# Fitting a nanobody to a helical surface of a phage chaperone

Helices that expose greasy side chains among charged ones pose a double problem: a binder has to cover the nonpolar surface without leaving buried polar groups unpartnered. Here the surface belonged to a phage tail assembly chaperone from Providencia, and the binder was a nanobody. Every structure and binding outcome below was predicted by computer rather than measured.

Target sequence: MAKVKKSNLRDLALSASQSFRTKKVIVPEWGDLEVTVREPSIQARIQCSEFMREKEGEELTSTQKALRNIEGDAVIFINILLDEDGSHVFTEEDLPALLETYGPVHARLLSEAFALTISVLDAEKK

Starting nanobody: EVQLVESGGGLVQPGGSLRLSCAASGVTFSRIVSGWFRQAPGKGREFVATHARFFSVDRTNYADSVKGRFTISRDNAGNSVYLQMNSLRAEDTAVYYCLFGDILLLPISGESEYWGQGTQVTVSS

Folding the sequences together gives this model.
Amino acid sequence: MAKVKKSNLRDLALSASQSFRTKKVIVPEWGDLEVTVREPSIQARIQCSEFMREKEGEELTSTQKALRNIEGDAVIFINILLDEDGSHVFTEEDLPALLETYGPVHARLLSEAFALTISVLDAEKK
Amino acid sequence: EVQLVESGGGLVQPGGSLRLSCAASGVTFSRIVSGWFRQAPGKGREFVATHARFFSVDRTNYADSVKGRFTISRDNAGNSVYLQMNSLRAEDTAVYYCLFGDILLLPISGESEYWGQGTQVTVSS
């Protein structure tokens, strides 16, 4: 029965609901729908940062840079938007569709998710 | 190499105003959080204000002690951040430091945050 104890601890330690702060947000533009946003995972943030980073010798137009930035934001958005059961609403397969419609509402929700992270940063700097 | 240059500090009477500026060069990351922290003599560094831009959405955050009196802003190019300080009080006396960082990596990596040298603000009658 030590195996049962190790399994329970492992399940808790790997649980996204136990590892991430969340916030409920009302979206008036979506008929006052209530959604849950979660702080972005460390893995998602690192992957996005590397995707968006200006690389030596890279020559992107202003438009190409803007598109790459929106793509990075959309990838993070997939990571942070949860349904009422705590499951992700979107997967990576949804990225093309999400990019076609990505706009101010998505950006606001993303900003709410990052605010959970910024709040931790503020406390650590005090 | 990211470099920050702060300016705008000085001596002012209670109730006065100052505007701090911080100009960044060499920034290569796209999702910039910028802000201001301060450190009074004998105290730790404390949060004052932050600004982050998400597509068309700006998000600002302020310490309770400065809400309504201080305003953070960033120019359209995003390489300069400002702190408008109104209704200054003696307790606002501190060295003010600007911060630029990659919001995607903070606080994960210290290499993702850059600090200015500080500018002194003194509020005294």

Numbering runs sequentially along each chain. Each step made substitutions in the parent sequence, the best nanobody up to that point.

## Step 1: F54→L and F55→S

In the nanobody's CDR2 loop, F54 lay against target L110, S111 and F114, and F55 against target I70, G103 and A107. Replacing both rings was predicted to diminish binding. L54 kept only the F114 contact, while S55 hydrogen-bonded to target D73, apparently too little to repay the lost packing.

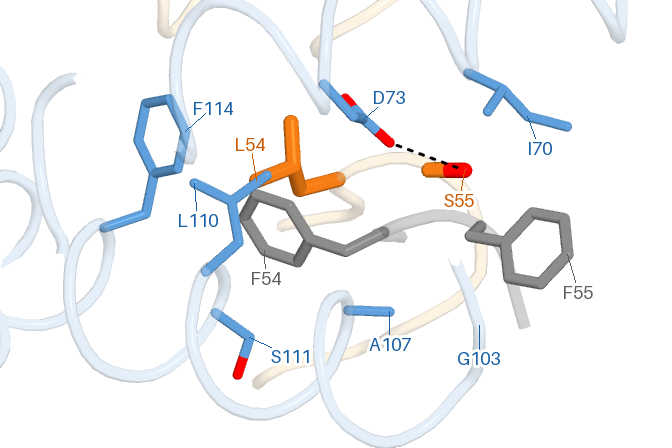
F54→L and F55→S near target D73 and F114, with old side chains gray, new ones orange and target residues blue. Throughout, dashed lines are the polar contacts of just the one model drawn; only those that persist from model to model count as bonds in the text.

## Step 2: S56→G and P107→G

S56 in CDR2 grazed target P104, and P107 in CDR3 brushed target R45, T117 and L121. The pair was expected to reduce affinity. Neither glycine held a contact, and binder F54, V57 and R59 lost some packing, perhaps because the loops loosened.

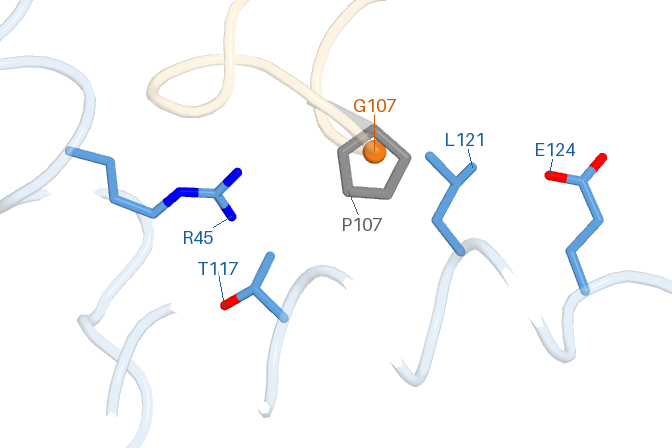
P107→G near target R45, T117 and L121.

## Step 3: S30→K and P107→G

S30 in CDR1 touched target M52 and hydrogen-bonded to target N69, while P107 made only glancing contacts. These substitutions were predicted to boost binding, and both entered the parent sequence.

The new residues merely skimmed the target, but the nanobody shifted, bringing framework F37 onto target I118 and L121, and framework F47 onto target S119. That reseating may explain the gain, though neither substitution was tested alone.

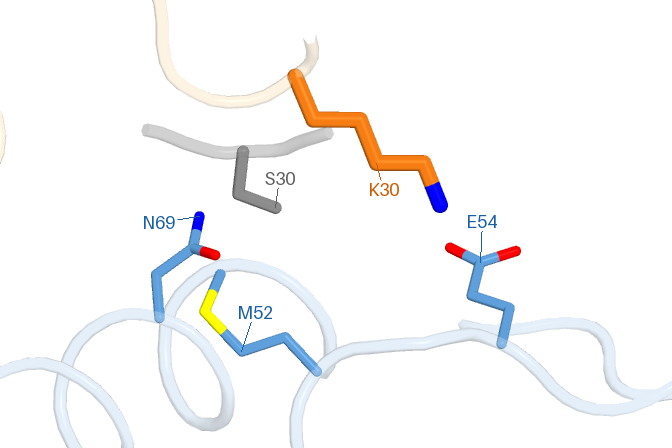
S30→K near target M52, E54 and N69.

## Step 4: F55→A and L104→M

F55 now rested on target I70, G103 and P104. L104 in CDR3 covered target C48 and S49 and made a backbone hydrogen bond with target R45. The change was expected to reduce affinity sharply. In a shifted pose, A55 hardly reached the target, and M104 met target C48, I76 and F114 without the backbone bond. Either loss could have mattered.

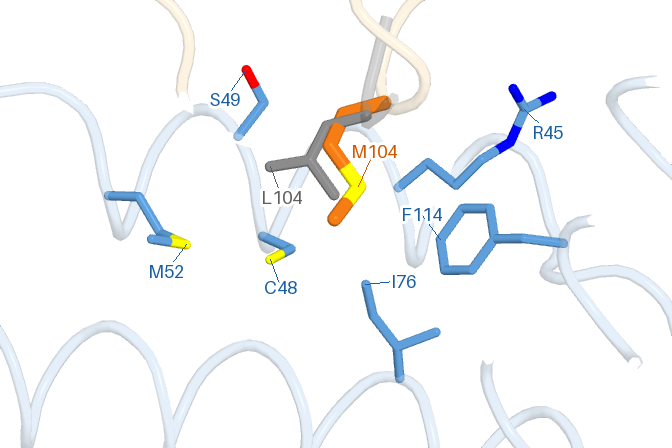
L104→M near target R45, C48, I76 and F114.

## Step 5: F55→H and L105→S

Polar residues replaced F55, beside target I70, and L105, which leaned on target S49. This was predicted to diminish binding greatly. No reliable pose emerged, so lost nonpolar packing is only a plausible cause.

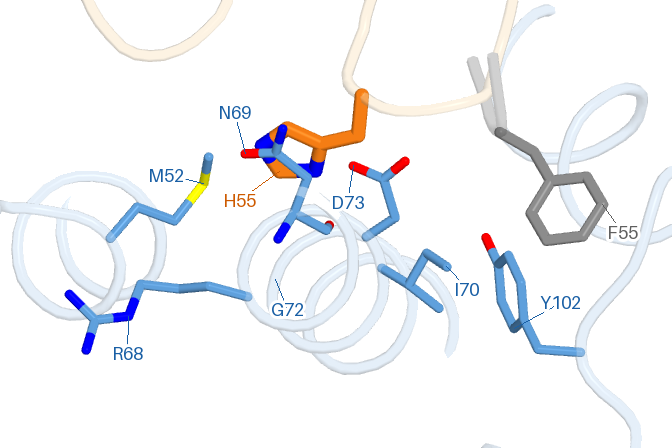
F55→H, overlaid on the parent's pose, near target I70, D73 and Y102.

## Step 6: L99→V and I103→F

In CDR3, L99 grazed target L121, while I103 sat against target F114 and I118 and shared a backbone hydrogen bond with target R45. A large reduction in affinity was expected. The nanobody could not be placed confidently; possibly phenylalanine was too bulky, although the shorter valine may have contributed.

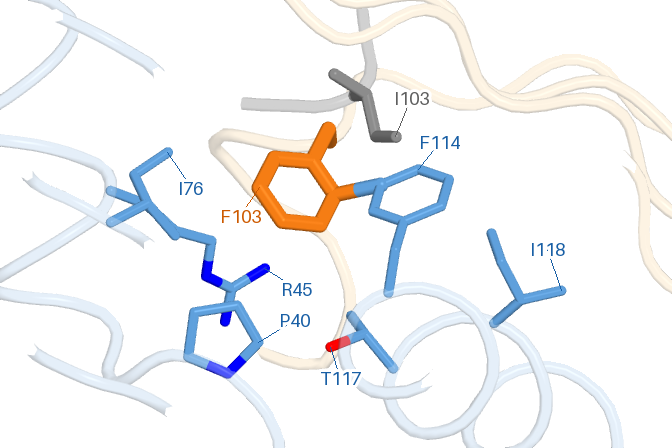
I103→F near target R45, F114 and I118.

## Step 7: R31→Y and F54→V

R31 in CDR1 touched target M52 and formed a salt bridge with target D73, while F54 spanned target A107, L110, S111 and F114. Together the substitutions were predicted to diminish binding. The pose moved, Y31 hydrogen-bonded to D73 and touched F114, and V54 lost A107. Giving up a charge pair and a ring probably outweighed the new contacts.

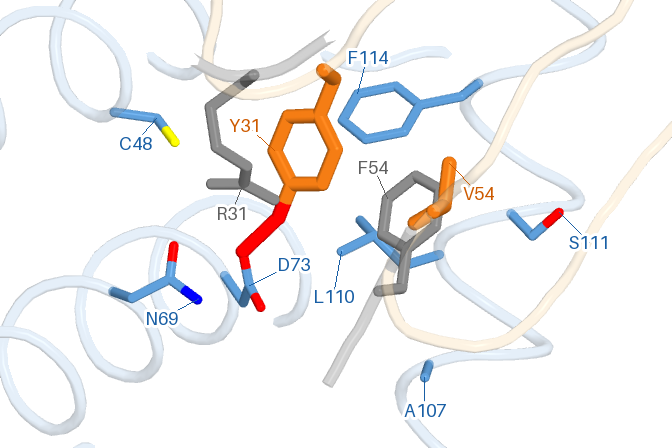
R31→Y and F54→V near target D73, A107 and F114.

## Step 8: F54→K and L106→K

Lysines replaced F54, on the target's L110 and F114 patch, and L106, which touched target L121 and made a backbone hydrogen bond with target R45. They were expected to reduce affinity severely. No trustworthy pose was found, consistent with the cost of pressing charges onto nonpolar surface.

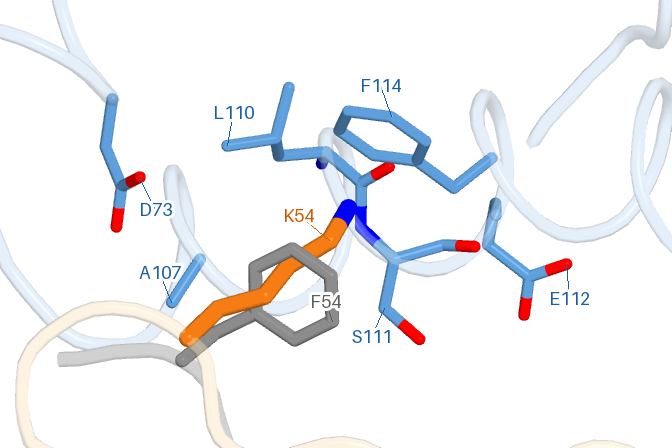
F54→K, overlaid on the parent's pose, near target L110 and F114.

## Step 9: S109→D

S109 in CDR3 had no lasting contact with the target. Aspartate there was expected to enhance affinity and joined the parent sequence. D109 made no stable contact either, so the contacts do not explain the gain.

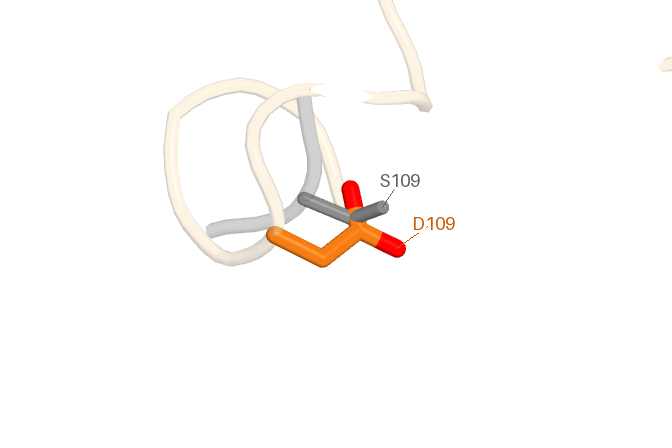
S109→D, with no target residue close enough to draw.

## Step 10: I103→L

I103, lying against target F114 and I118, became its isomer leucine. Predicted binding was essentially unchanged, and the parent sequence kept isoleucine. L103 lost I118 but retained F114 and the backbone bond with target R45, which apparently sufficed.

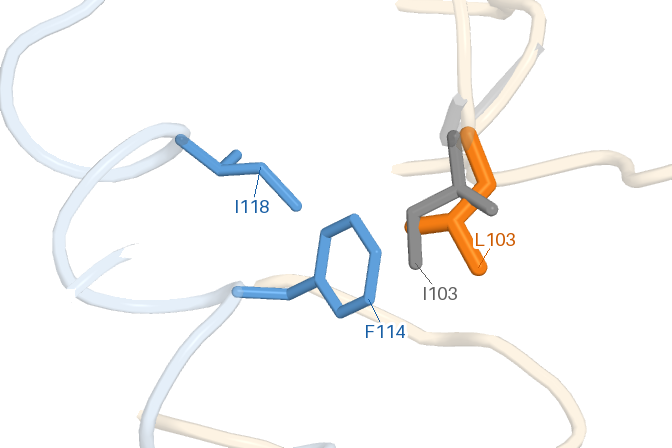
I103→L near target F114 and I118.

## Step 11: R59→W and I103→M

R59 in CDR2 touched target S111 and the like-charged R108, while I103 covered target F114 and I118. The prediction for this pair was diminished binding. W59 kept both neighbours without the repulsion, but M103 lost I118, and framework N61 lost a hydrogen bond to S111. Since leucine had shed I118 harmlessly, that loss alone seems an insufficient explanation.

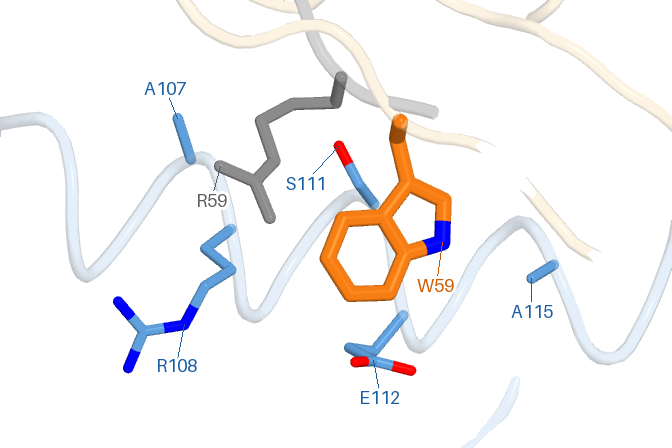
R59→W near target R108 and S111.

## Step 12: F54→L

Leucine replaced the ring spanning target A107, L110, S111 and F114. This substitution was expected to reduce affinity. L54 no longer reached A107, and its neighbour F55 moved from target I70 to C48 and N69, suggesting that the ring had helped position this part of CDR2.

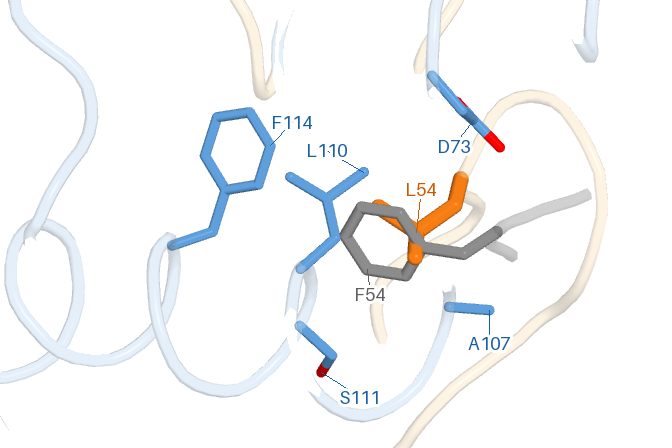
F54→L near target A107, L110, S111 and F114.

## Step 13: F54→G

Glycine removed the F54 side chain from that same patch altogether. Binding was predicted to diminish. G54 held no contact, but binder F55 left target I70 for L110 and F114, perhaps cushioning the loss by covering the vacated surface.

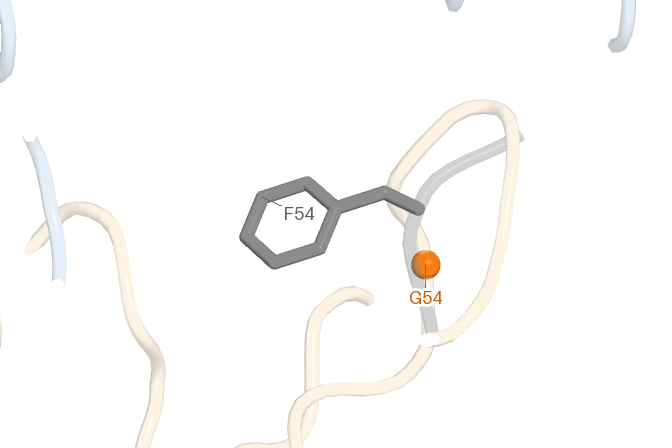
F54→G, with the old binder overlaid on the new pose and no target residue close enough to draw.

## Step 14: L104→D and L105→Q

Both leucines lay over target S49, with L104 also touching target C48. Their replacement was expected to reduce affinity steeply. No dependable pose resulted, plausibly because aspartate and glutamine are costly to strip of water.

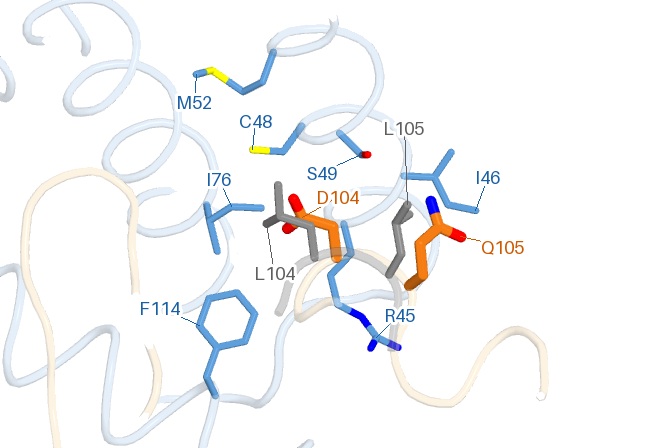
L104→D and L105→Q near target R45, C48 and S49.

## Step 15: F54→L and L99→G

F54 occupied its patch around target F114, and L99 by now rested on target L121. This combination was predicted to diminish binding greatly, and the pose was uncertain. F54→L alone had cost less, implicating glycine, which may have removed support from the base of CDR3.

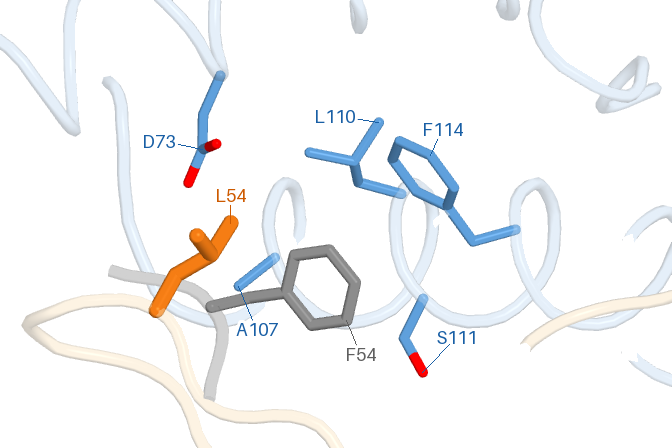
F54→L, overlaid on the parent's pose, near target L110 and F114.

## Step 16: F54→N and L104→N

Asparagines replaced F54, against target L110 and F114, and L104, against target C48 and S49. Much reduced affinity was expected. No convincing complex formed in the prediction, probably because small amides were poor replacements for two hydrophobic contacts.

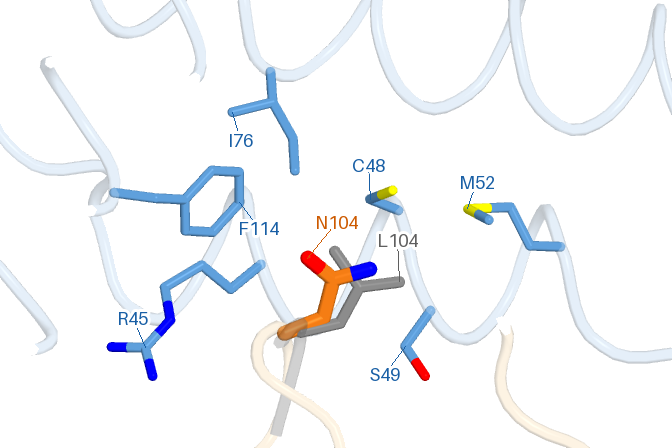
L104→N near target C48, S49 and F114.

## Step 17: F54→L and F55→S

The substitutions of step 1 recurred, with F54 now on target A107, L110, S111 and F114, and F55 on target I70 and G103. They were predicted to boost binding and were carried forward.

L54 retained all but A107. S55 hydrogen-bonded to target D73, including through backbone, and to target Y102, while binder L104 gained target F114. Because F54→L alone had hurt this same parent, serine made the difference, probably by satisfying those polar groups. The contrast with step 1 suggests that it needed the intervening substitutions, perhaps through the pose adopted in step 3.

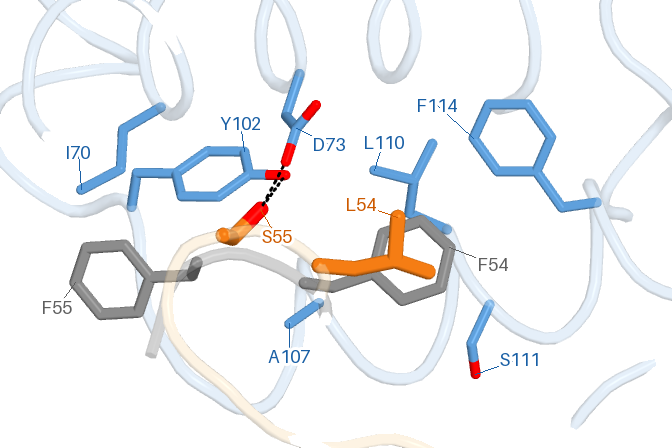
F54→L and F55→S near target D73, Y102, L110 and F114.

## The resulting nanobody

The best design carried S30→K, F54→L, F55→S, P107→G and S109→D. Together they were expected to enhance affinity greatly over the start, with a confidently modelled interface.

Final sequence: EVQLVESGGGLVQPGGSLRLSCAASGVTFKRIVSGWFRQAPGKGREFVATHARLSSVDRTNYADSVKGRFTISRDNAGNSVYLQMNSLRAEDTAVYYCLFGDILLLGIDGESEYWGQGTQVTVSS

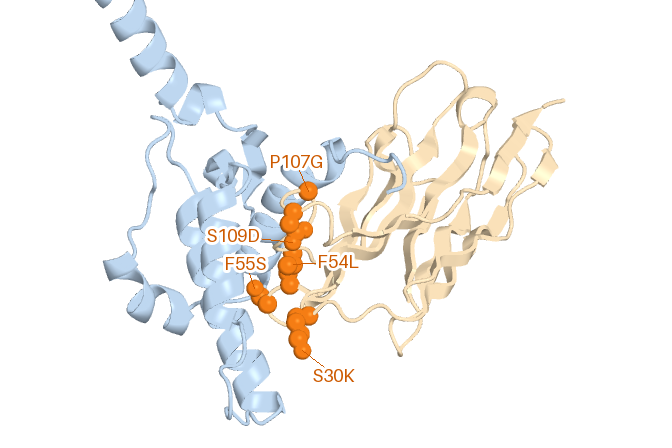
The whole final complex, with the target pale blue, the binder pale orange and changed side chains as orange spheres.

## What this target wants from a binder

The predictions favored a hydrophobic CDR3, with binder residues 103, 104 and 106 making backbone hydrogen bonds with target R45. Isoleucine or leucine suited position 103, and the best design kept leucines at 99 and 104 to 106. Framework F37, F47 and W115 extended the interface toward the target's C-terminus.

Around target D73, they favored polar partners: binder R31 for a salt bridge and, in the final background, S55 for hydrogen bonds. Binder position 54 preferred a sizeable hydrophobe over target L110 and F114, phenylalanine beside F55 or leucine beside S55.

They disfavored glycine at binder positions 54 and 99. Variants with polar or charged residues at 54 or 104 to 106, or a ring at 103, also fared poorly, although these were tested only in pairs. Such preferences depended on context, so a substitution rejected in one parent may deserve another try after the pose shifts.